A phenylalanine set in a loop, with a proline beside it, is the landmark of this site on the head decoration protein of Azospirillum. The site also takes in strands bearing several arginines and a short helical stretch of arginine, aspartate and leucine. The binder is a nanobody of 116 residues. All structures and outcomes here are computed rather than measured, with each effect judged by comparing predicted interfaces.

Target sequence: MTPASFSSQTSQPLPSLIAGDFPRVTRLVTIASGAGVLPAGAVLGRIAAGGKFTLSAAASSDGSEAVRAVLAEPVDASLSDVVAVVYLSGEFNAGELTFGAGHSAASAADALRDLSIFL

Starting nanobody: QLQLVESGGGLVQAGGSMRLSCAASGTIAELHVGWHRQAPGKQRELVAKILYDHGRYDDSVKGRFTISRDNTKNTVYLQMNSLKVEDTAVYYCAALDLFNDDKRYWGQGTQVTVSS

Backbone model:
């Protein structure tokens, strides 16, 4: 439990990552070392070699340039791989998502919709 | 390799109804299944998608189309009511397996023609 994020939520209205009741399929995945500090709502891509996840940047060429999942909890993968929960589907508030370089809610919406990730 | 076969298309008058079927060669219980359509000269667009028992629809078809599934038959349906001429398109079934290397499967399509 991370009290700092809860204390922010308990004392004032907080934006909700979840925007609706379309099913949220979850999975544990490995966030690759070097991905840095990522918040809940980070839009991740999957690295084809080895299957680890990182923040999806449009200029990448390792497969992670394609948006793939939404991070469910904050992680710090600066120095090591981190196992984390991701959403593979669901309805999310676009304003609560964090996109990597070259992606935006507008540019990624069609690819995310194909995954049953709706903004 | 999962195969998808659409059926149920054809000619219908505006205001009419039609049900499309998408029969799968294997289980689709855990798959994301959707219907897309492509009208002449236009891009293919998502019409409806189902995951488990939850359907979601493009705004242009809400209230007129219903997506459903029968897992015992490995089949997904699209019930289309109050059809309009602008619904004329080739309708494609697509399935996405997020657990198997994000594999996407497409059917061959079925033509729906709505006459005025």

Residues are numbered sequentially along each chain, not by an antibody scheme. Each trial makes one mutation in the parent, the best design so far, and only a mutation that improves on the parent is carried forward.

The first trial is F99->Q in CDR3, where the binder's phenylalanine only grazes target V25, R27 and L88. Following the mutation, the complex is predicted to be about equally stable. Glutamine brushes the same residues and target T26, so one marginal contact seems to replace another. The parent keeps F99.

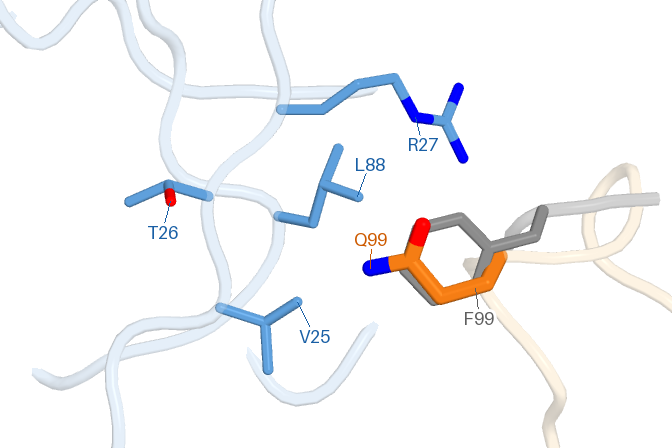
F99->Q beside target V25, T26, R27 and L88, with the old side chain gray, the new one orange and the target's residues blue. Only one of the repeated predictions is pictured each time, with dashes for its possible hydrogen bonds; the discussion ignores those that don't recur across predictions.

D102->A replaces a CDR3 aspartate that lies against target R68 and forms a salt bridge with it. Grafting it onto the parent loosens the predicted grip on the target. The variant cannot be placed reliably, so its contacts are unknown, but a methyl group is probably too small to engage the arginine.

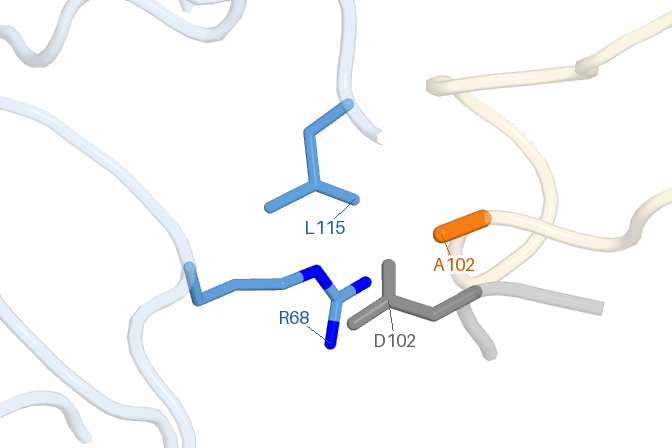
D102->A near target R68 and L115.

In CDR2, K49->Q changes a lysine that hydrogen-bonds to the backbone of target R113 and D114 and rests on S116 and F118. The complex shows improved predicted binding, and Q49 enters the parent. Glutamine keeps the R113 bond and the F118 contact and now hydrogen-bonds to S116. Elsewhere, binder L98 gains packing against target V25, while binder R56 and L96 lose theirs against target E91 and L115. A neutral amide, able both to donate and to accept hydrogen bonds, may suit this spot better than a charged amine.

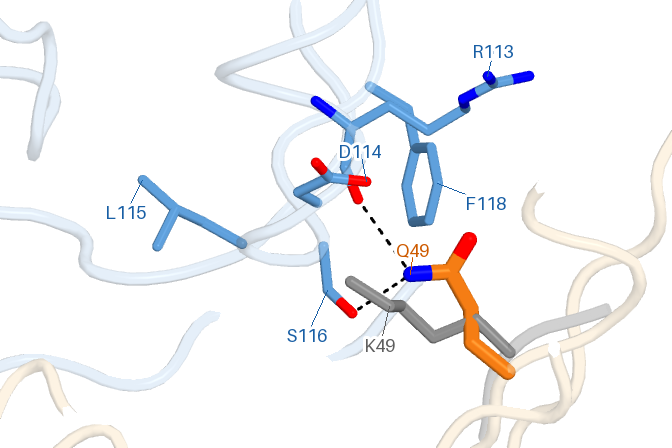
K49->Q with target R113, D114, L115, S116 and F118.

L51->W enlarges a CDR2 leucine that sits against target F22. Following this mutation, the modelled complex is far less stable. No dependable arrangement of the two chains emerges, and a plausible reading is that the rigid indole needs more room than the position offers.

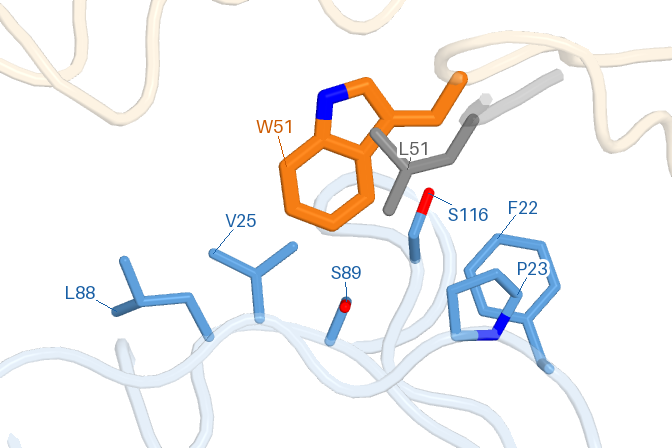
L51->W among target F22, P23, V25, L88, S89 and S116.

Binder L98, in CDR3, touches target V25, and L98->V shortens it by one carbon. On the parent, this greatly weakens the predicted hold on the target. The binding geometry becomes uncertain. Since valine is also hydrophobic, its shorter reach or its branching next to the backbone is the likelier cause.

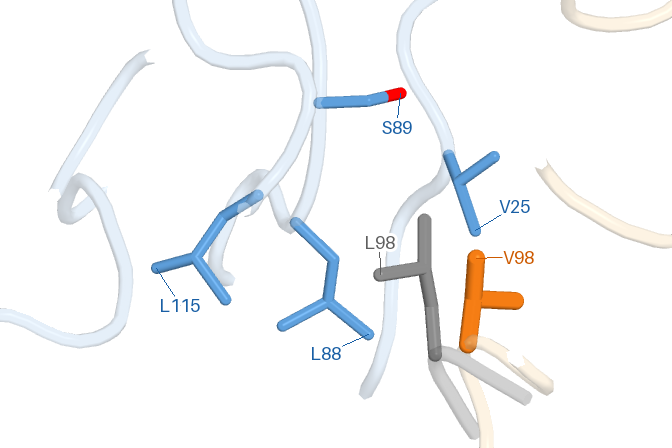
L98->V near target V25, L88, S89 and L115.

L51->Y puts a phenol ring in place of the leucine that meets target F22. The complex shows severely impaired binding in the prediction. As with tryptophan, the nanobody finds no convincing position, which suggests that large aromatic side chains fit poorly here.

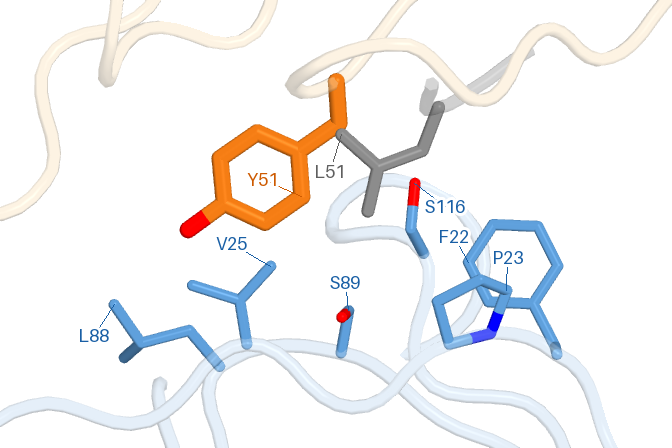
L51->Y among target F22, P23, V25, L88, S89 and S116.

Next door in the binder, Y52->T replaces a tyrosine that lies on target P23. The resulting complex is computed to be much less stable. Its structure is too uncertain for contacts to be read, but aromatic rings pair well with proline, and threonine presumably cannot supply so broad a face.

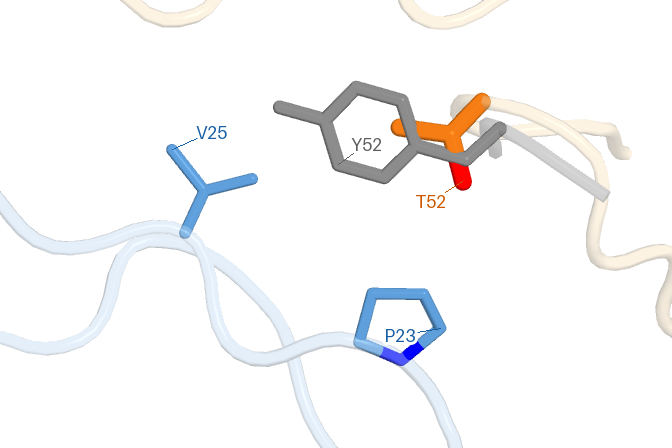
Y52->T beside target P23 and V25.

F99->N alters a phenylalanine that, in the present parent, packs against target V25 while its backbone hydrogen-bonds to target R27. Grafting it onto the parent loosens the expected grip. Asparagine only skims target R27 and L88, although binder L96 regains its contact with target L115. The short amide appears to give up the ring's packing without reaching a partner of its own.

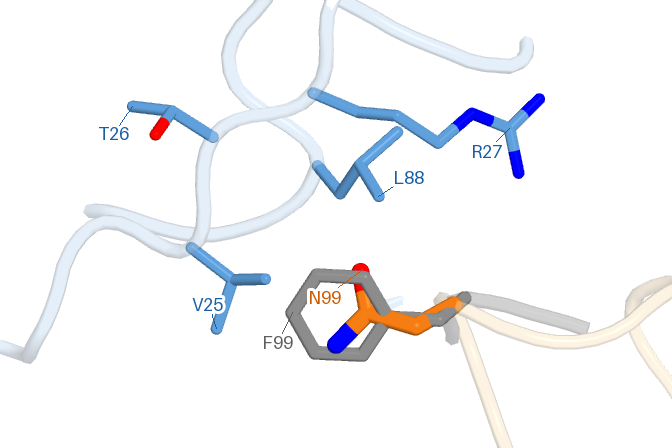
F99->N with target V25, T26, R27 and L88.

F99->Q is now tried in the parent carrying Q49, again replacing a residue that touches target V25 and bonds through its backbone to R27. Predicted binding improves, and Q99 is carried forward. The R27 bond survives, and the side chain adds a hydrogen bond to the backbone of target T26, probably because it is one methylene longer than asparagine. The same mutation is neutral in the starting design, so its value depends on the rest of the interface.

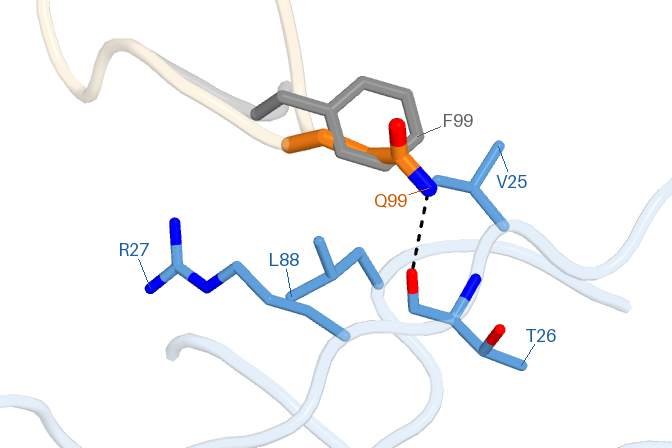
F99->Q with target V25, T26, R27 and L88.

L51->M substitutes a flexible, unbranched chain for the leucine, which now contacts target F22 and V25. Following the mutation, the complex is predicted to be far less stable. Yet methionine keeps both partners and adds target P23, while binder H54 and D102 gain packing against target D21 and R68. The contacts do not explain the loss, though the three substitutions together suggest that leucine's particular shape matters.

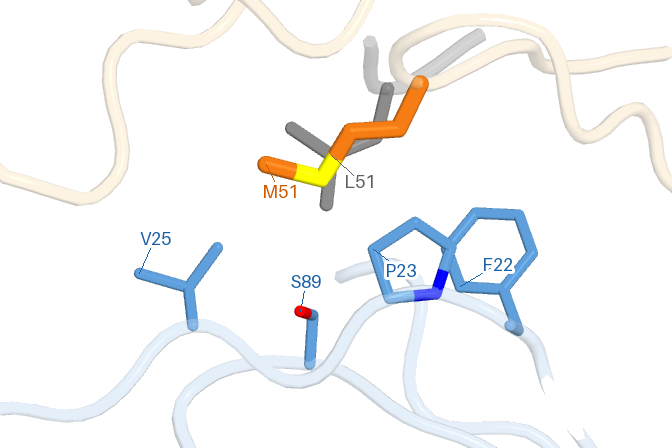
L51->M near target F22, P23, V25 and S89.

R56->W replaces a CDR2 arginine that forms salt bridges with target D21 and E91 and leans on F22 and F118. Adding it to the parent weakens the modelled grip. Tryptophan meets both phenylalanines and target R113, but the salt bridges vanish. Binder Q49 also loses its bond to R113, and binder H54 and L98 slip off target F22 and V25. Aromatic packing apparently cannot make up for the lost charge and the disturbed neighbours.

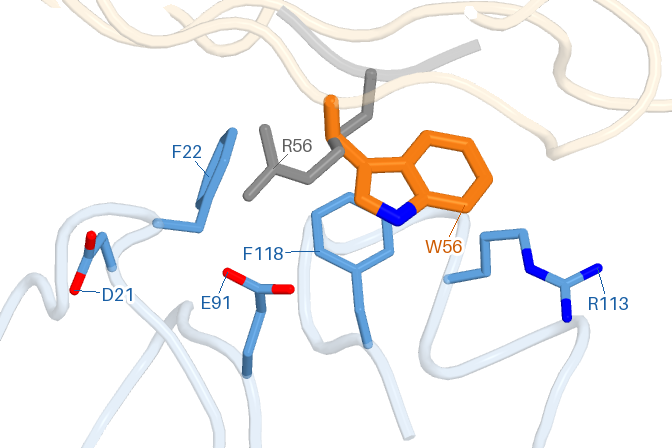
R56->W among target D21, F22, E91, R113 and F118.

Q99->E turns an amide into an acid where the binder's side chain bonds to the backbone of target T26 and its own backbone bonds to target R27. The complex shows impaired predicted binding. Glutamate retains the R27 bond and touches target V25, but the T26 bond is gone. The two side chains are nearly identical in shape, so the likely cause is that a carboxylate cannot donate a hydrogen bond.

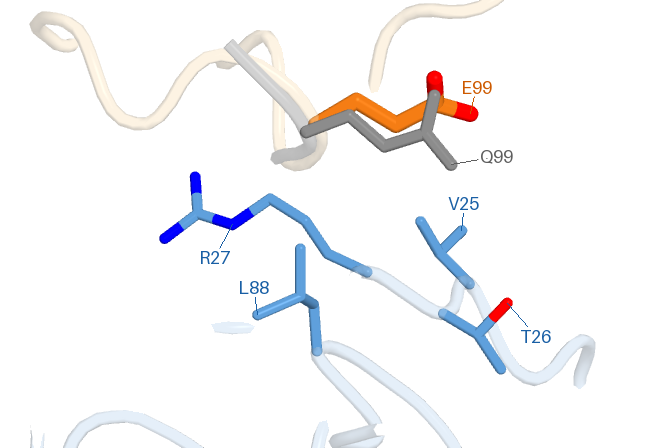
Q99->E beside target V25, T26, R27 and L88.

D102->W exchanges the aspartate, here salt-bridged to target R46 and R68, for a large neutral ring system. The computed complex is more stable, and W102 joins the parent. The indole packs against both arginines and against target F53 and L115, although binder Q99 and R104 lose hydrogen bonds to target R27 and D114. Arginines offer flat faces and aliphatic stems as well as charge, and covering them seems to be worth more than the salt bridges. Alanine could provide neither kind of contact.

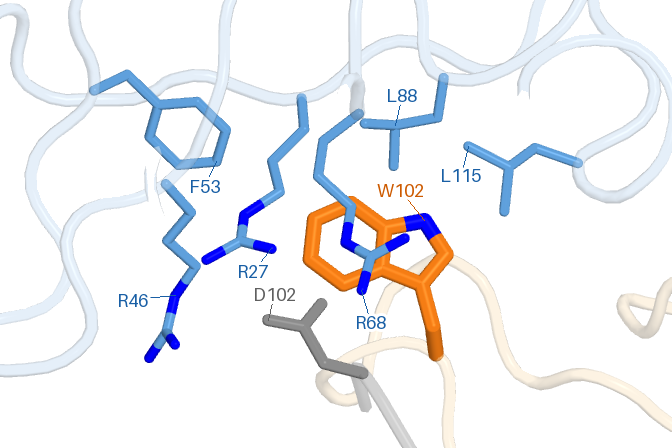
D102->W among target R27, R46, F53, R68, L88 and L115.

R56->F removes the arginine that pairs with target E91 and lies against F22 and F118. Grafted onto the parent, it slackens the predicted grip. Phenylalanine touches all three but cannot form a salt bridge. Contacts shift elsewhere too, with binder L98 and R104 gaining hydrogen bonds as Q49 and Q99 lose them. Both aromatic replacements point to a role for the positive charge.

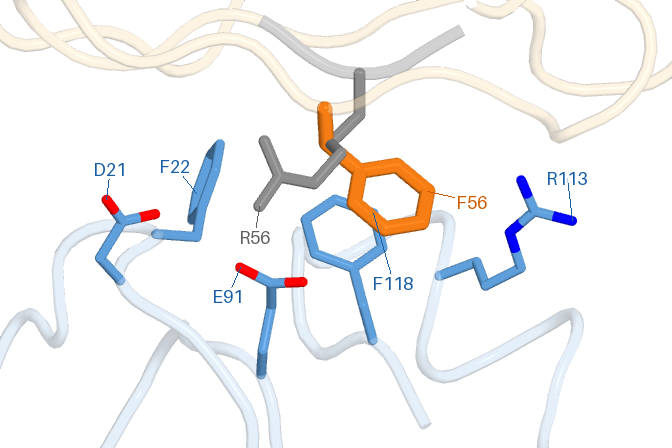
R56->F among target D21, F22, E91, R113 and F118.

Q99->Y returns a ring to the position where glutamine touches target V25 and bonds to the T26 backbone. Binding is predicted to suffer. Tyrosine keeps only the V25 contact, and binder W102 loses touch with target L115. As with glutamate, packing on V25 seems a poor substitute for the bond to T26.

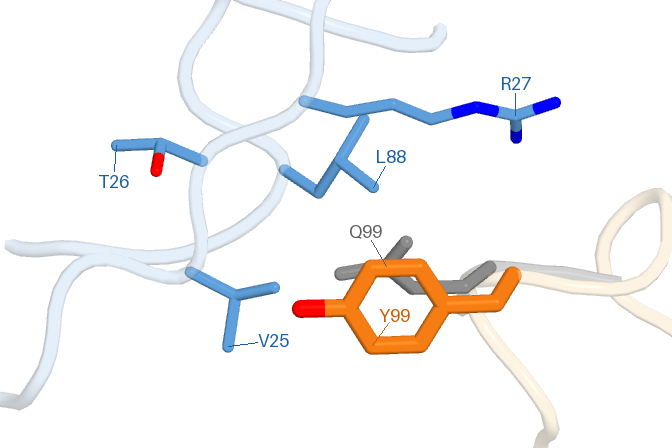
Q99->Y with target V25, T26, R27 and L88.

H54->W enlarges a CDR2 histidine that lies along target D21, F22 and P23 and hydrogen-bonds to the D21 backbone. Following the mutation, the modelled complex is about as stable as before, and H54 stays. Tryptophan covers the same residues without the hydrogen bond. Either its larger surface compensates or the bond contributes little.

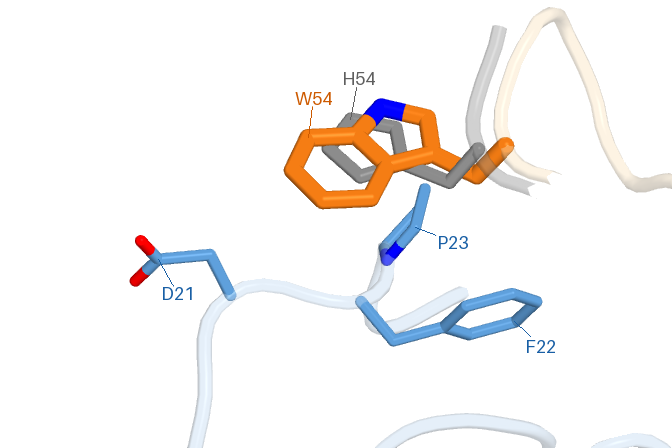
H54->W beside target D21, F22 and P23.

R104->Y replaces a CDR3 arginine that forms a salt bridge with target D114. Introducing it into the parent sharply loosens the computed grip. Tyrosine bonds to the D114 backbone instead, and binder Q99 loses its bond to target T26, while binder Q49 and R56 gain packing against target S116 and E91. The loss of a charged partner for the aspartate probably outweighs these gains.

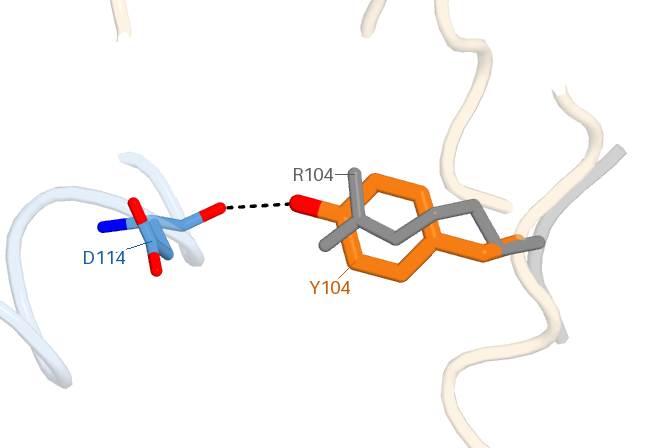
R104->Y next to target D114.

Y52->F takes the hydroxyl off the ring that rests on target P23. The complex shows essentially unchanged predicted binding, so the parent keeps Y52. Phenylalanine holds P23 and also reaches target V25, which binder L98 lets go. Set beside the threonine result, this implies that the ring does most of the work.

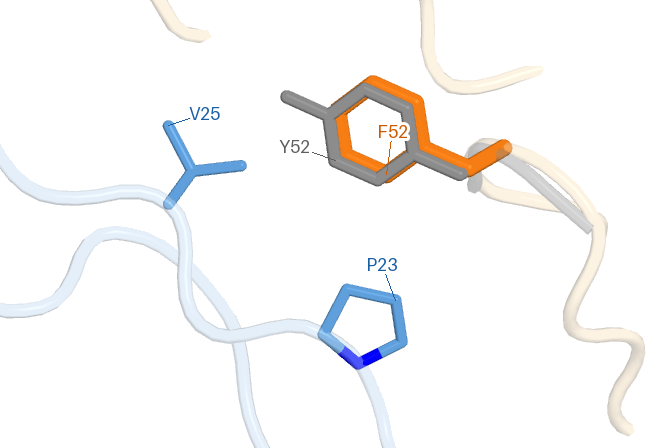
Y52->F beside target P23 and V25.

In CDR1, H32->R lengthens a residue that touches target S116 and hydrogen-bonds to it. Following the mutation, the complex is predicted to be far more stable, and R32 is kept. Arginine preserves a bond to S116 and adds one to the backbone of target D114. Its reach is the likely advantage, and its charge may also suit the end of the helical stretch, where backbone carbonyls tend to lie exposed.

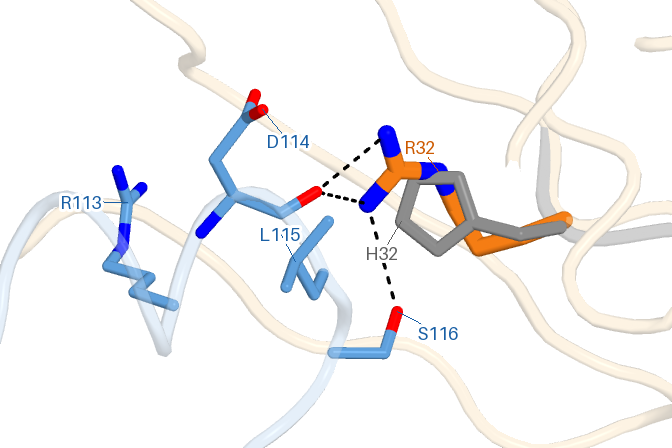
H32->R with target R113, D114, L115 and S116.

The best design overall carries H32->R/K49->Q/F99->Q/D102->W. It is predicted to bind far better than the starting nanobody, and its interface is modelled with confidence.

Its sequence: QLQLVESGGGLVQAGGSMRLSCAASGTIAELRVGWHRQAPGKQRELVAQILYDHGRYDDSVKGRFTISRDNTKNTVYLQMNSLKVEDTAVYYCAALDLQNDWKRYWGQGTQVTVSS

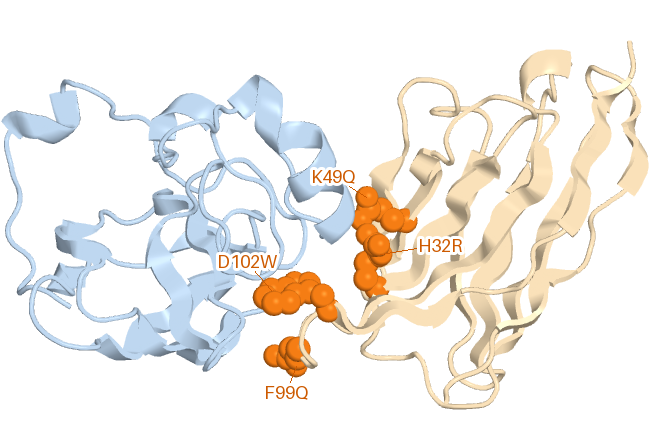
The whole final complex, with the target pale blue, the binder pale orange and the side chains that differ from the start as orange spheres.

The predictions favor a binder that meets each part of this target with its own chemistry. The loop around target F22, P23 and V25 calls for closely fitted hydrophobic side chains: leucine at binder positions 51 and 98, and tyrosine or phenylalanine at 52. Binder position 54 accepts either histidine or tryptophan. The target's backbone is best served by long hydrogen-bond donors, with binder R32 and Q49 reaching target D114 and R113 while sharing S116, and binder Q99, once Q49 is present, reaching target T26. The target's acids favor arginines, at binder position 56 for D21 and E91 and at 104 for D114. The patch of target R46, F53, R68 and L115 prefers tryptophan at binder position 102, even over a complementary charge.

The same predictions advise against aromatic rings or methionine at binder position 51, against trading the arginines at 56 and 104 for aromatics, and against a shorter amide, an acid or a ring at 99. They also disfavor small side chains where reach or surface seems to count, namely threonine at 52, valine at 98 and alanine at 102.